Designing a minibinder against SecD

The starting design is a 93-residue minibinder that rests two helices, a loop and a short strand against preprotein translocase subunit SecD from Pseudomonadota. Every structure and outcome described here is computed, and none is measured.

Target, possibly a single domain of SecD: MKAEDILPDERNQAELNGVVIRKGTVAAFLANAKAWCDSSTDPAHKQAAERDILDAMPALQALGLFEVLSVRNAALRKMITRMHG

Starting binder: DDEEKEEIEELKEALKEAKKKAKKKAKKFSDDEEKLDKVLFVFSQFQELFNAIEDEIENGSSGSVADIFAIDDLFDVDAFRRFFKRLIKRILS

From binder helix 2, Phe41 lies across target residues 12–14 and 21–23, while Gln45 meets target Leu63. In the binder's loop, Ile68 touches target Phe29, Leu30 and Ala33, and Phe69 touches target Phe29, Leu65, Phe66, Leu69 and Val71. The loop and strand hydrogen-bond to target Ser70 and Arg72. Helix 3 covers target Val68 and forms salt bridges with target Glu67. All mutations are in the binder.

Round 1. Phe83 to Trp, placed in the starting design, seems unfavorable to predicted binding. This helix 3 residue still covers target Gly64, Glu67 and Val68 and adds a hydrogen bond to Glu67, but the binder's loop loses contact with target Phe29 and Leu30. The larger ring may disturb the fit. It is dropped.

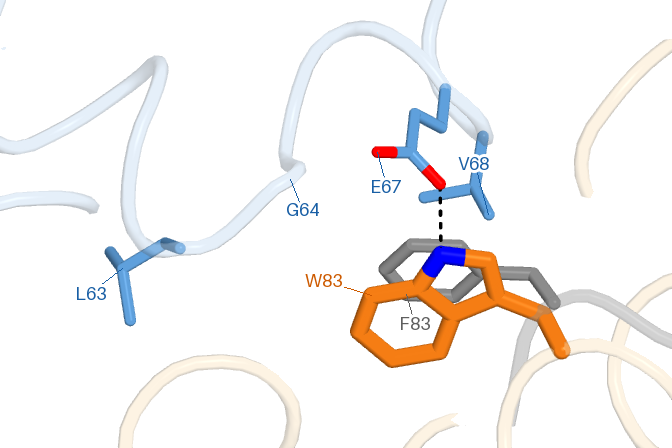
Phe83 (gray) to Trp (orange), with target Gly64, Glu67 and Val68 (blue). In every panel, a dashed line is a polar contact in that particular model; the description keeps to bonds found in a majority of the models.

Round 2. The mutations are Lys38 to Arg and Phe69 to Met, and the modelled hold is looser. Arg38 in helix 2 preserves a hydrogen bond to the backbone of target Glu15, whereas Met69 loses target Leu65. A flexible chain may fill this hydrophobic patch less well than a ring, though neither mutation is tested alone. Both are dropped.

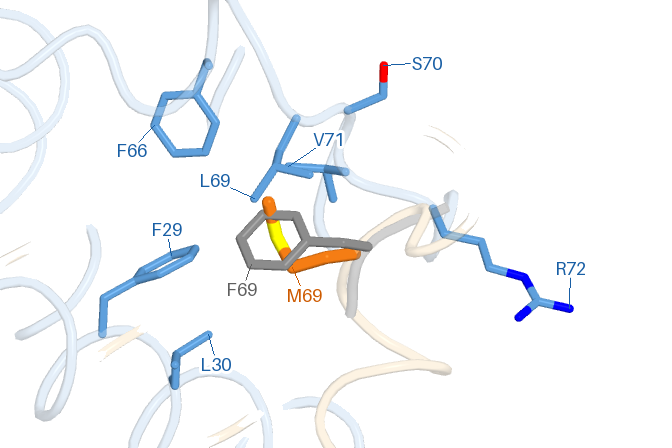
Phe69 to Met, with target Phe29, Phe66, Leu69 and Val71.

Round 3. By the model's reckoning, the Asp67 to Tyr variant binds about as well as the running best. The loop aspartate only grazes target Arg72 and Asn73, while tyrosine rests on target Cys37 and hydrogen-bonds to its backbone. The added contact brings no evident benefit, so Asp67 stays.

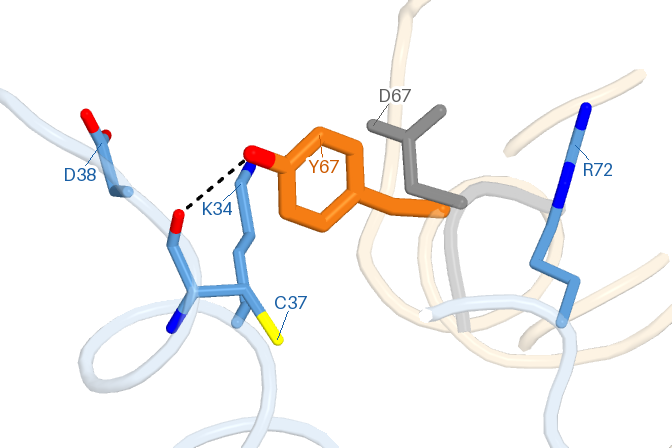
Asp67 to Tyr, with target Lys34, Cys37, Asp38 and Arg72.

Round 4. For Ile68 to Val, predicted affinity is similar to that of the running best. Valine keeps the contacts with target Phe29, Leu30 and Ala33 and the backbone bond to Arg72, and adds Lys34. Isoleucine's extra carbon appears dispensable, but the design is left unchanged.

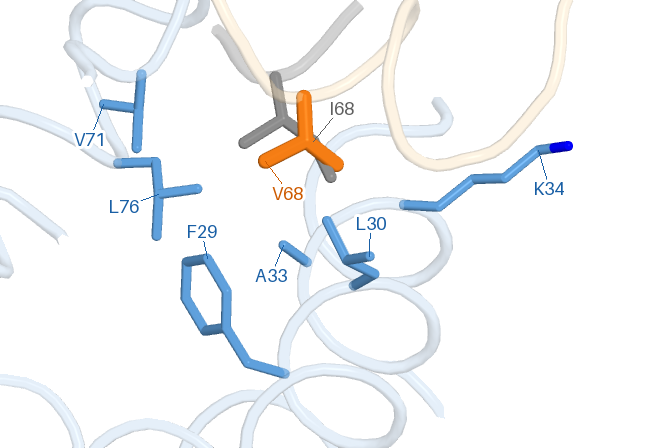
Ile68 to Val, with target Phe29, Leu30, Ala33 and Lys34.

Round 5. When it comes to Ile68 to Phe, Phe69 to Lys and Phe83 to Val, predicted binding gets far worse. The variant cannot be placed reliably, so its contacts are unknown. Putting a charge into the hydrophobic site of binder Phe69 is a plausible cause, but the other mutations may contribute. All are dropped.

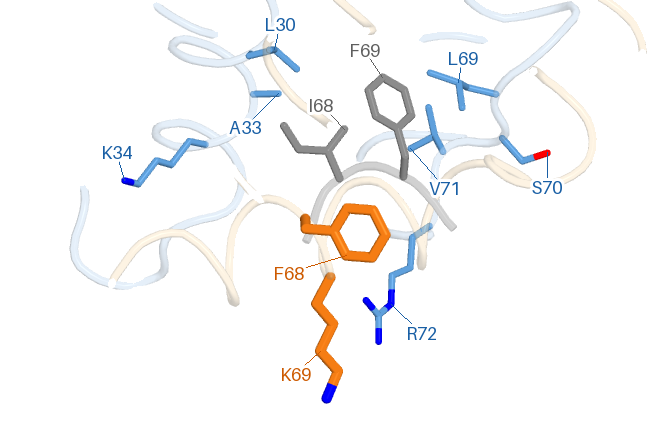
Ile68 to Phe and Phe69 to Lys, laid onto the earlier pose, with target Leu30, Ala33, Leu69 and Val71.

Round 6. Together, Ile68 to Leu, Ala79 to Val and Phe83 to Leu seem inconsequential for predicted binding. Binder Leu68 trades target Phe29 and Leu30 for Lys34, Cys37 and Asn73. On helix 3, Val79 firms up a faint contact with target Val68, and Leu83 gives up target Glu67. Gains and losses may cancel, and the set is not kept.

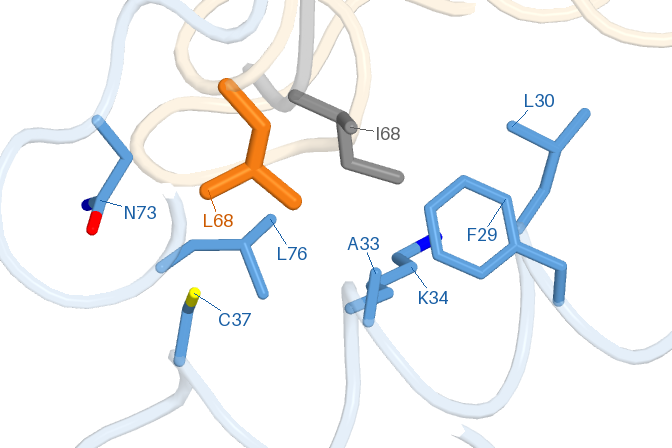
Ile68 to Leu, with target Ala33, Lys34, Cys37 and Asn73.

Round 7. With Val65 to Phe and Ile68 to Tyr, the computed hold loosens. Loop position 65 still touches target Leu30, but Tyr68 leaves target Phe29, Leu30 and Ala33 for Lys34 and Cys37. Two added rings may crowd the loop. Neither is kept.

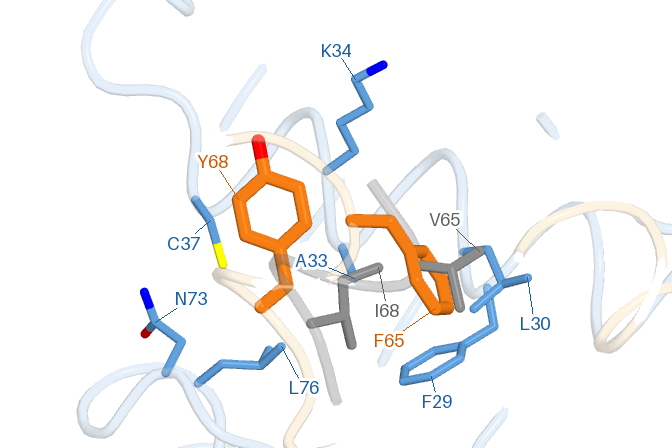
Ile68 to Tyr and Val65 to Phe, with target Leu30, Lys34 and Cys37.

Round 8. The model rates the variant with Phe41 to Leu, Val65 to Ser and Ile68 to Val about level with the running best. Leu41 covers the old patch except target Arg22, Ser65 releases target Leu30, and binder Val68 moves to target Cys37. These positions appear forgiving, and the starting design remains the running best.

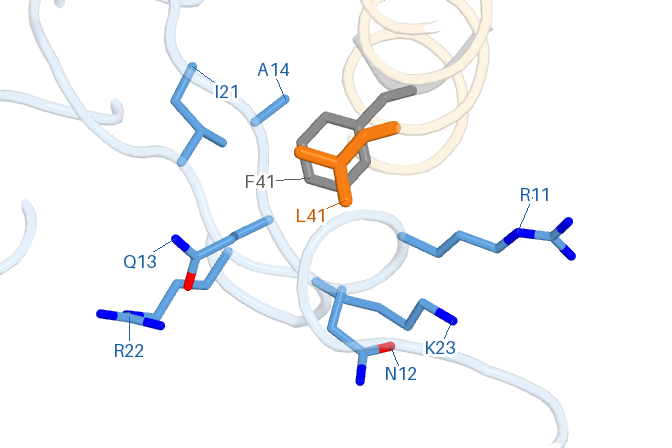
Phe41 to Leu, with target Gln13, Ala14, Ile21 and Lys23.

Round 9. For Phe83 to Leu alone, predicted affinity is higher. Leucine touches target Gly64, Glu67 and Val68 just as the ring does. Elsewhere, binder Ala79 reaches target Val68, Ile91 reaches target Leu16, and Gln45 bonds to the backbone of target Gly24. A smaller side chain may let helix 3 settle better, a benefit perhaps masked by the other mutations in round 6. Leu83 is carried forward.

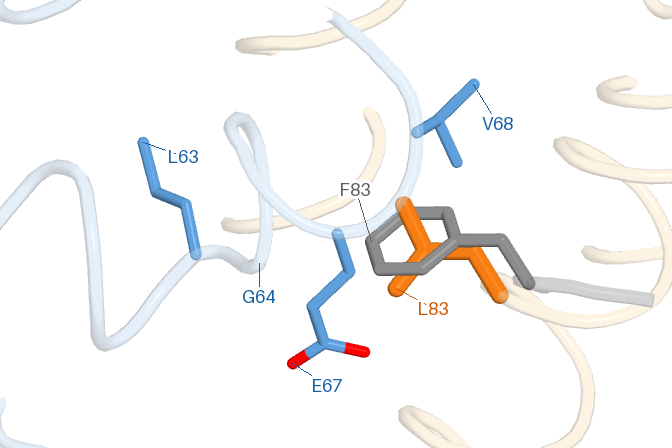
Phe83 to Leu, with target Leu63, Gly64, Glu67 and Val68.

Round 10. Now, with Asp31 to Gly, Asp72 to Ile and Asp73 to Lys, predicted binding gets better. The pose shifts. On the binder's strand, Ile72 meets target Leu69, where aspartate has no lasting contact. Position 73 leaves that leucine, pairs backbones with target Ser70 and leans on target Arg72. Loop position 31 stays off the interface. Better strand pairing and hydrophobic cover may explain the gain, though no mutation is isolated. All three are carried forward.

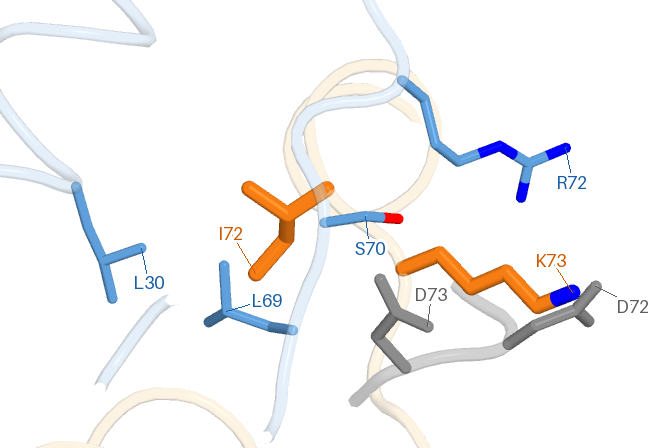
Asp73 to Lys and Asp72 to Ile, the old binder laid onto the new pose, with target Leu69, Ser70 and Arg72.

Round 11. Gln45 to Asn, placed in the running best, seems unfavorable to predicted binding. Asparagine exchanges the bond to target Gly24 for bonds to the backbone of Arg22, Thr25 and Val26, while binder Glu34 loses a salt bridge to target Arg11. The shorter chain may make its bonds at a cost to the surrounding fit. Gln45 stays.

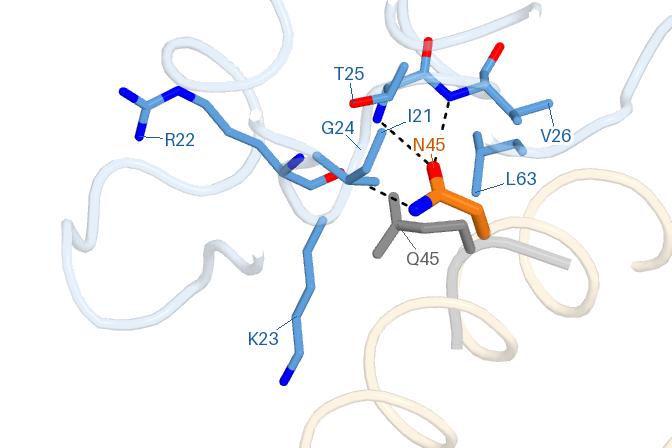
Gln45 to Asn, with target Arg22, Gly24, Thr25 and Val26.

Round 12. The mutation is Phe41 to Val, and the modelled hold is neither tighter nor looser. Valine loses target Arg11, Asn12 and Arg22 but retains Gln13, Ala14, Ile21 and Lys23. A small hydrophobic group apparently suffices on this patch, although Phe41 is retained.

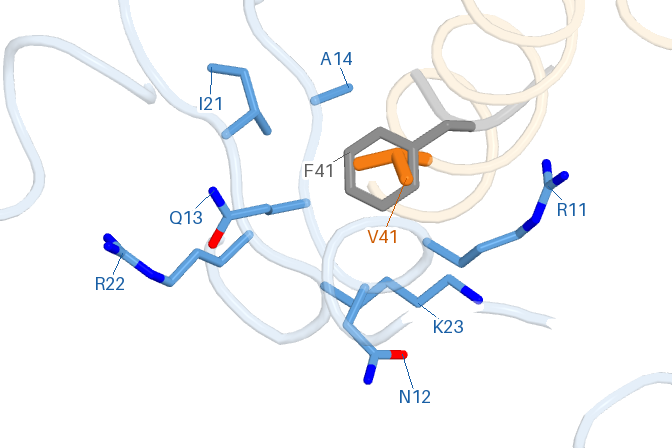
Phe41 to Val, with target Gln13, Ala14, Ile21 and Lys23.

Round 13. By the model's reckoning, the Gln45 to Ala variant is a weaker binder than the running best. Alanine still touches target Leu63, but its methyl group cannot hydrogen-bond to target Gly24. Read alongside round 11, this suggests that both glutamine's amide and its reach matter. Alanine is dropped.

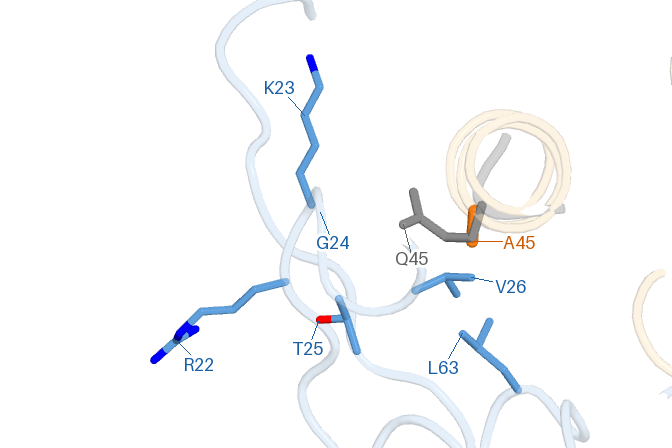
Gln45 to Ala, with target Gly24, Val26 and Leu63.

Round 14. For Glu48 to Asp with Val65 to Gly, predicted affinity is higher. Position 48 on helix 2 goes from brushing target Lys23 and Gly24 to brushing Gly24 and Ala27. Position 65 has no persistent partner before or after. The contacts do not explain the gain. Both mutations are carried forward.

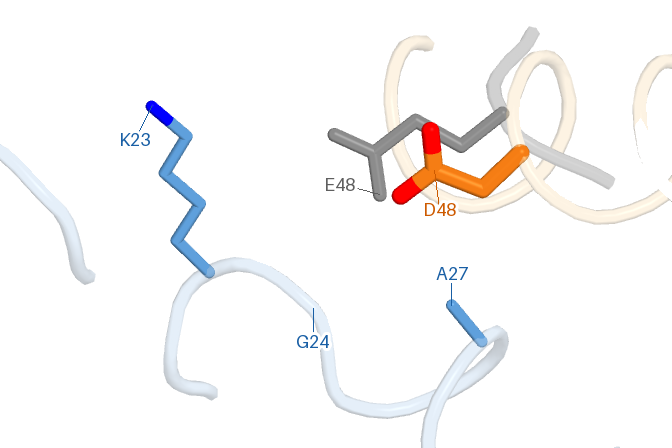
Glu48 to Asp, with target Lys23, Gly24 and Ala27.

Round 15. When it comes to Asp37 to Leu, Leu74 to Ile and Ala79 to Val, predicted binding stays about where it is. Leu37 on helix 2 comes just within reach of target Arg11, strand position 74 remains on target Leu69, and Val79 sits more fully on target Val68. The extra hydrophobic contact seems to add little, and none is kept.

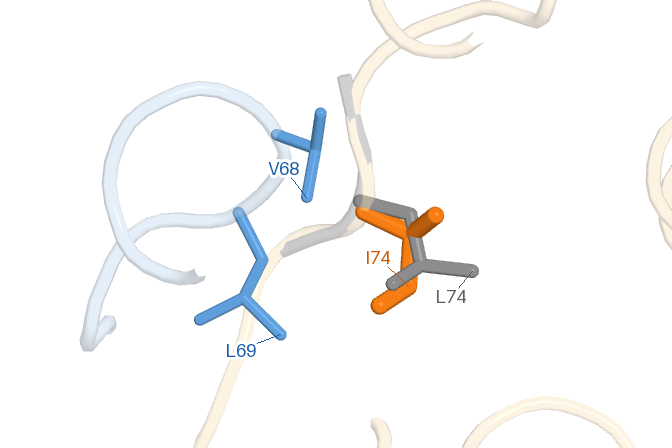
Leu74 to Ile, with target Val68 and Leu69.

Round 16. Gln45 to Asn with Phe75 to Lys seems unfavorable to predicted binding. Gln45 now bonds to the backbone of target Thr25, and asparagine adds bonds to Arg22 and Val26. Just past the binder's strand, Lys75 loses target Ser70 but keeps the backbone pairing with target Val68. Round 11 makes asparagine the likelier cause. Both are dropped.

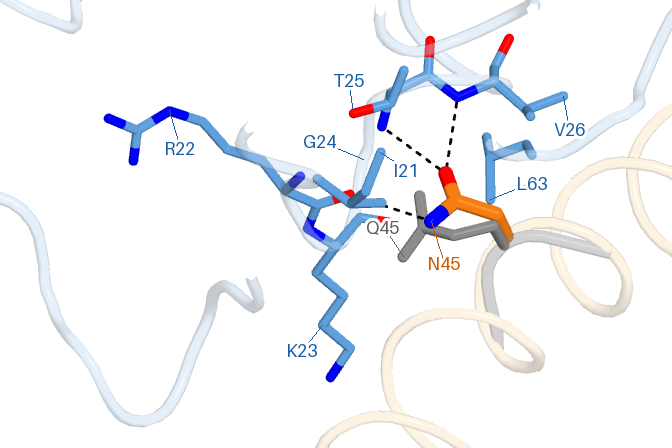
Gln45 to Asn, with target Arg22, Thr25, Val26 and Leu63.

Round 17. With Asp37 to Leu and Leu87 to Gln, the computed hold is about unchanged. Leu37 again skims target Arg11. On helix 3, Gln87 replaces faint contacts with target Leu16 and Leu63 by a hydrogen bond to the Leu63 backbone, which may only repay the cost of shedding water. Neither is kept.

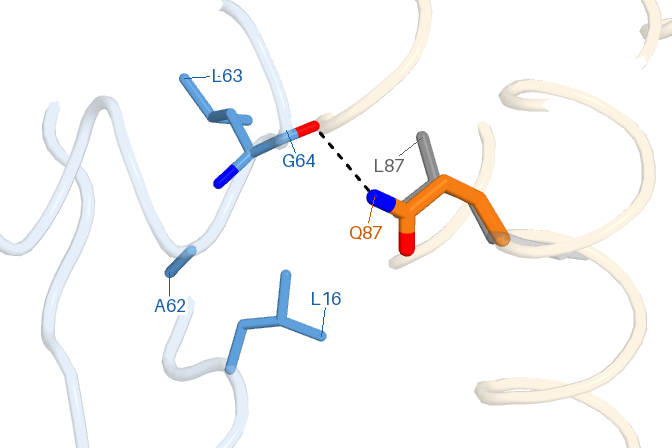
Leu87 to Gln, with target Leu16, Ala62 and Leu63.

Round 18. The model finds the variant with Ile68 to Leu and Phe75 to Lys about as good as the running best. Binder Leu68 keeps target Lys34 and adds Leu30. Lys75 loses target Ser70, bonds to the backbone of target Phe66, and still lies along target Glu67, Val68 and Leu69. Its hydrocarbon stem may partly replace the ring. The pair is not kept.

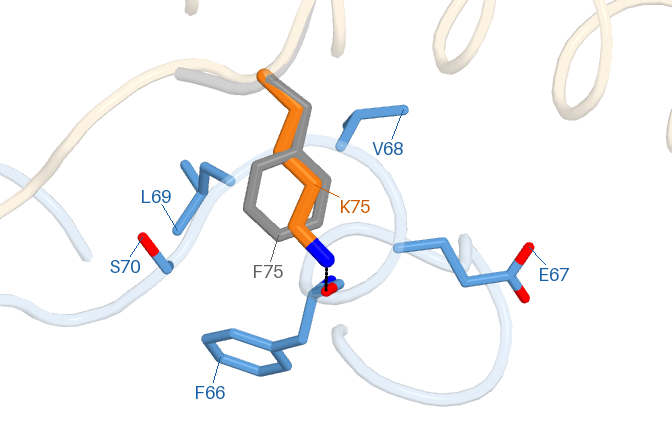
Phe75 to Lys, with target Phe66, Glu67, Val68 and Leu69.

Round 19. For Phe75 to Ile, Phe80 to Tyr and Arg90 to Glu, predicted affinity is similar. Ile75 loses target Glu67 and Ser70 but preserves the backbone pairing, which may matter more. On helix 3, Tyr80 stays on target Val68 and adds a bond to its backbone, while position 90 hardly reaches target Asn17 with either charge. None is kept.

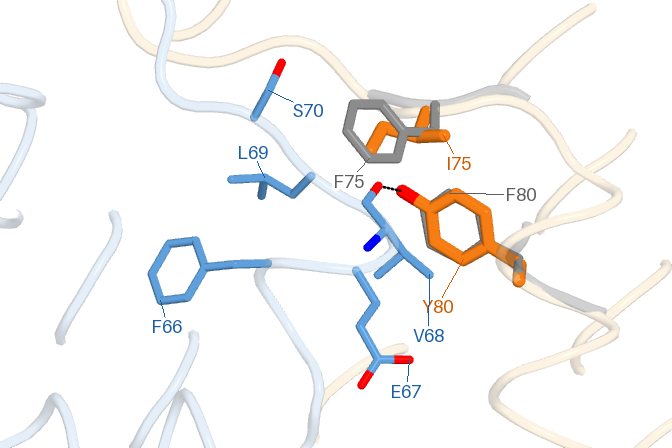
Phe75 to Ile and Phe80 to Tyr, with target Glu67, Val68 and Leu69.

The overall best is the design from round 14, carrying Gly31, Asp48, Gly65, Ile72, Lys73 and Leu83. It is predicted to bind far better than the start, and its interface is modelled with confidence.

Final binder: DDEEKEEIEELKEALKEAKKKAKKKAKKFSGDEEKLDKVLFVFSQFQDLFNAIEDEIENGSSGSGADIFAIIKLFDVDAFRRLFKRLIKRILS

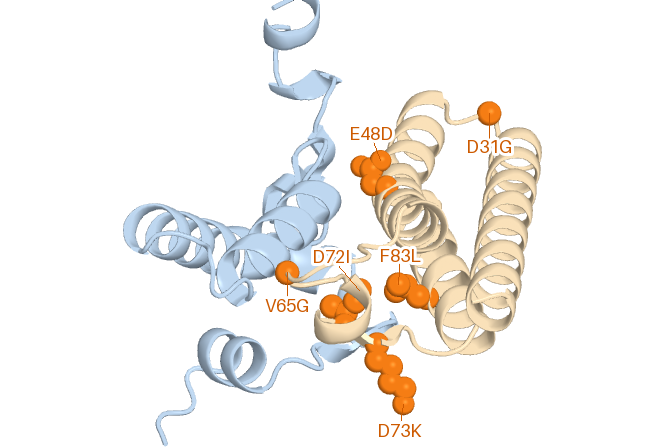
The final complex, with the target pale blue, the binder pale orange and side chains that differ from the start as orange spheres.

The predictions favor a binder whose residues 71–75 pair backbones with target Val68, Ser70, Arg72 and Asn73, while hydrophobic side chains at 49, 72 and 74 cover target Leu69. On helix 2, they favor glutamine at 45, reaching the target backbone around Gly24 and Thr25, and accept a large or small hydrophobic residue at 41. On helix 3, they favor leucine at 83 against target Gly64 and Val68. Salt bridges from binder Glu56 to target Lys34 and from binder Arg86 to target Glu67 flank this modelled interface. Binder position 68 accepts aliphatic residues, and 75 tolerates varied side chains in the combinations tried.

The predictions argue against tryptophan at binder position 83 and against asparagine or alanine at 45. Less certainly, because these mutations come in groups, they also argue against aromatic rings at 65 and 68 and against methionine or lysine in place of Phe69.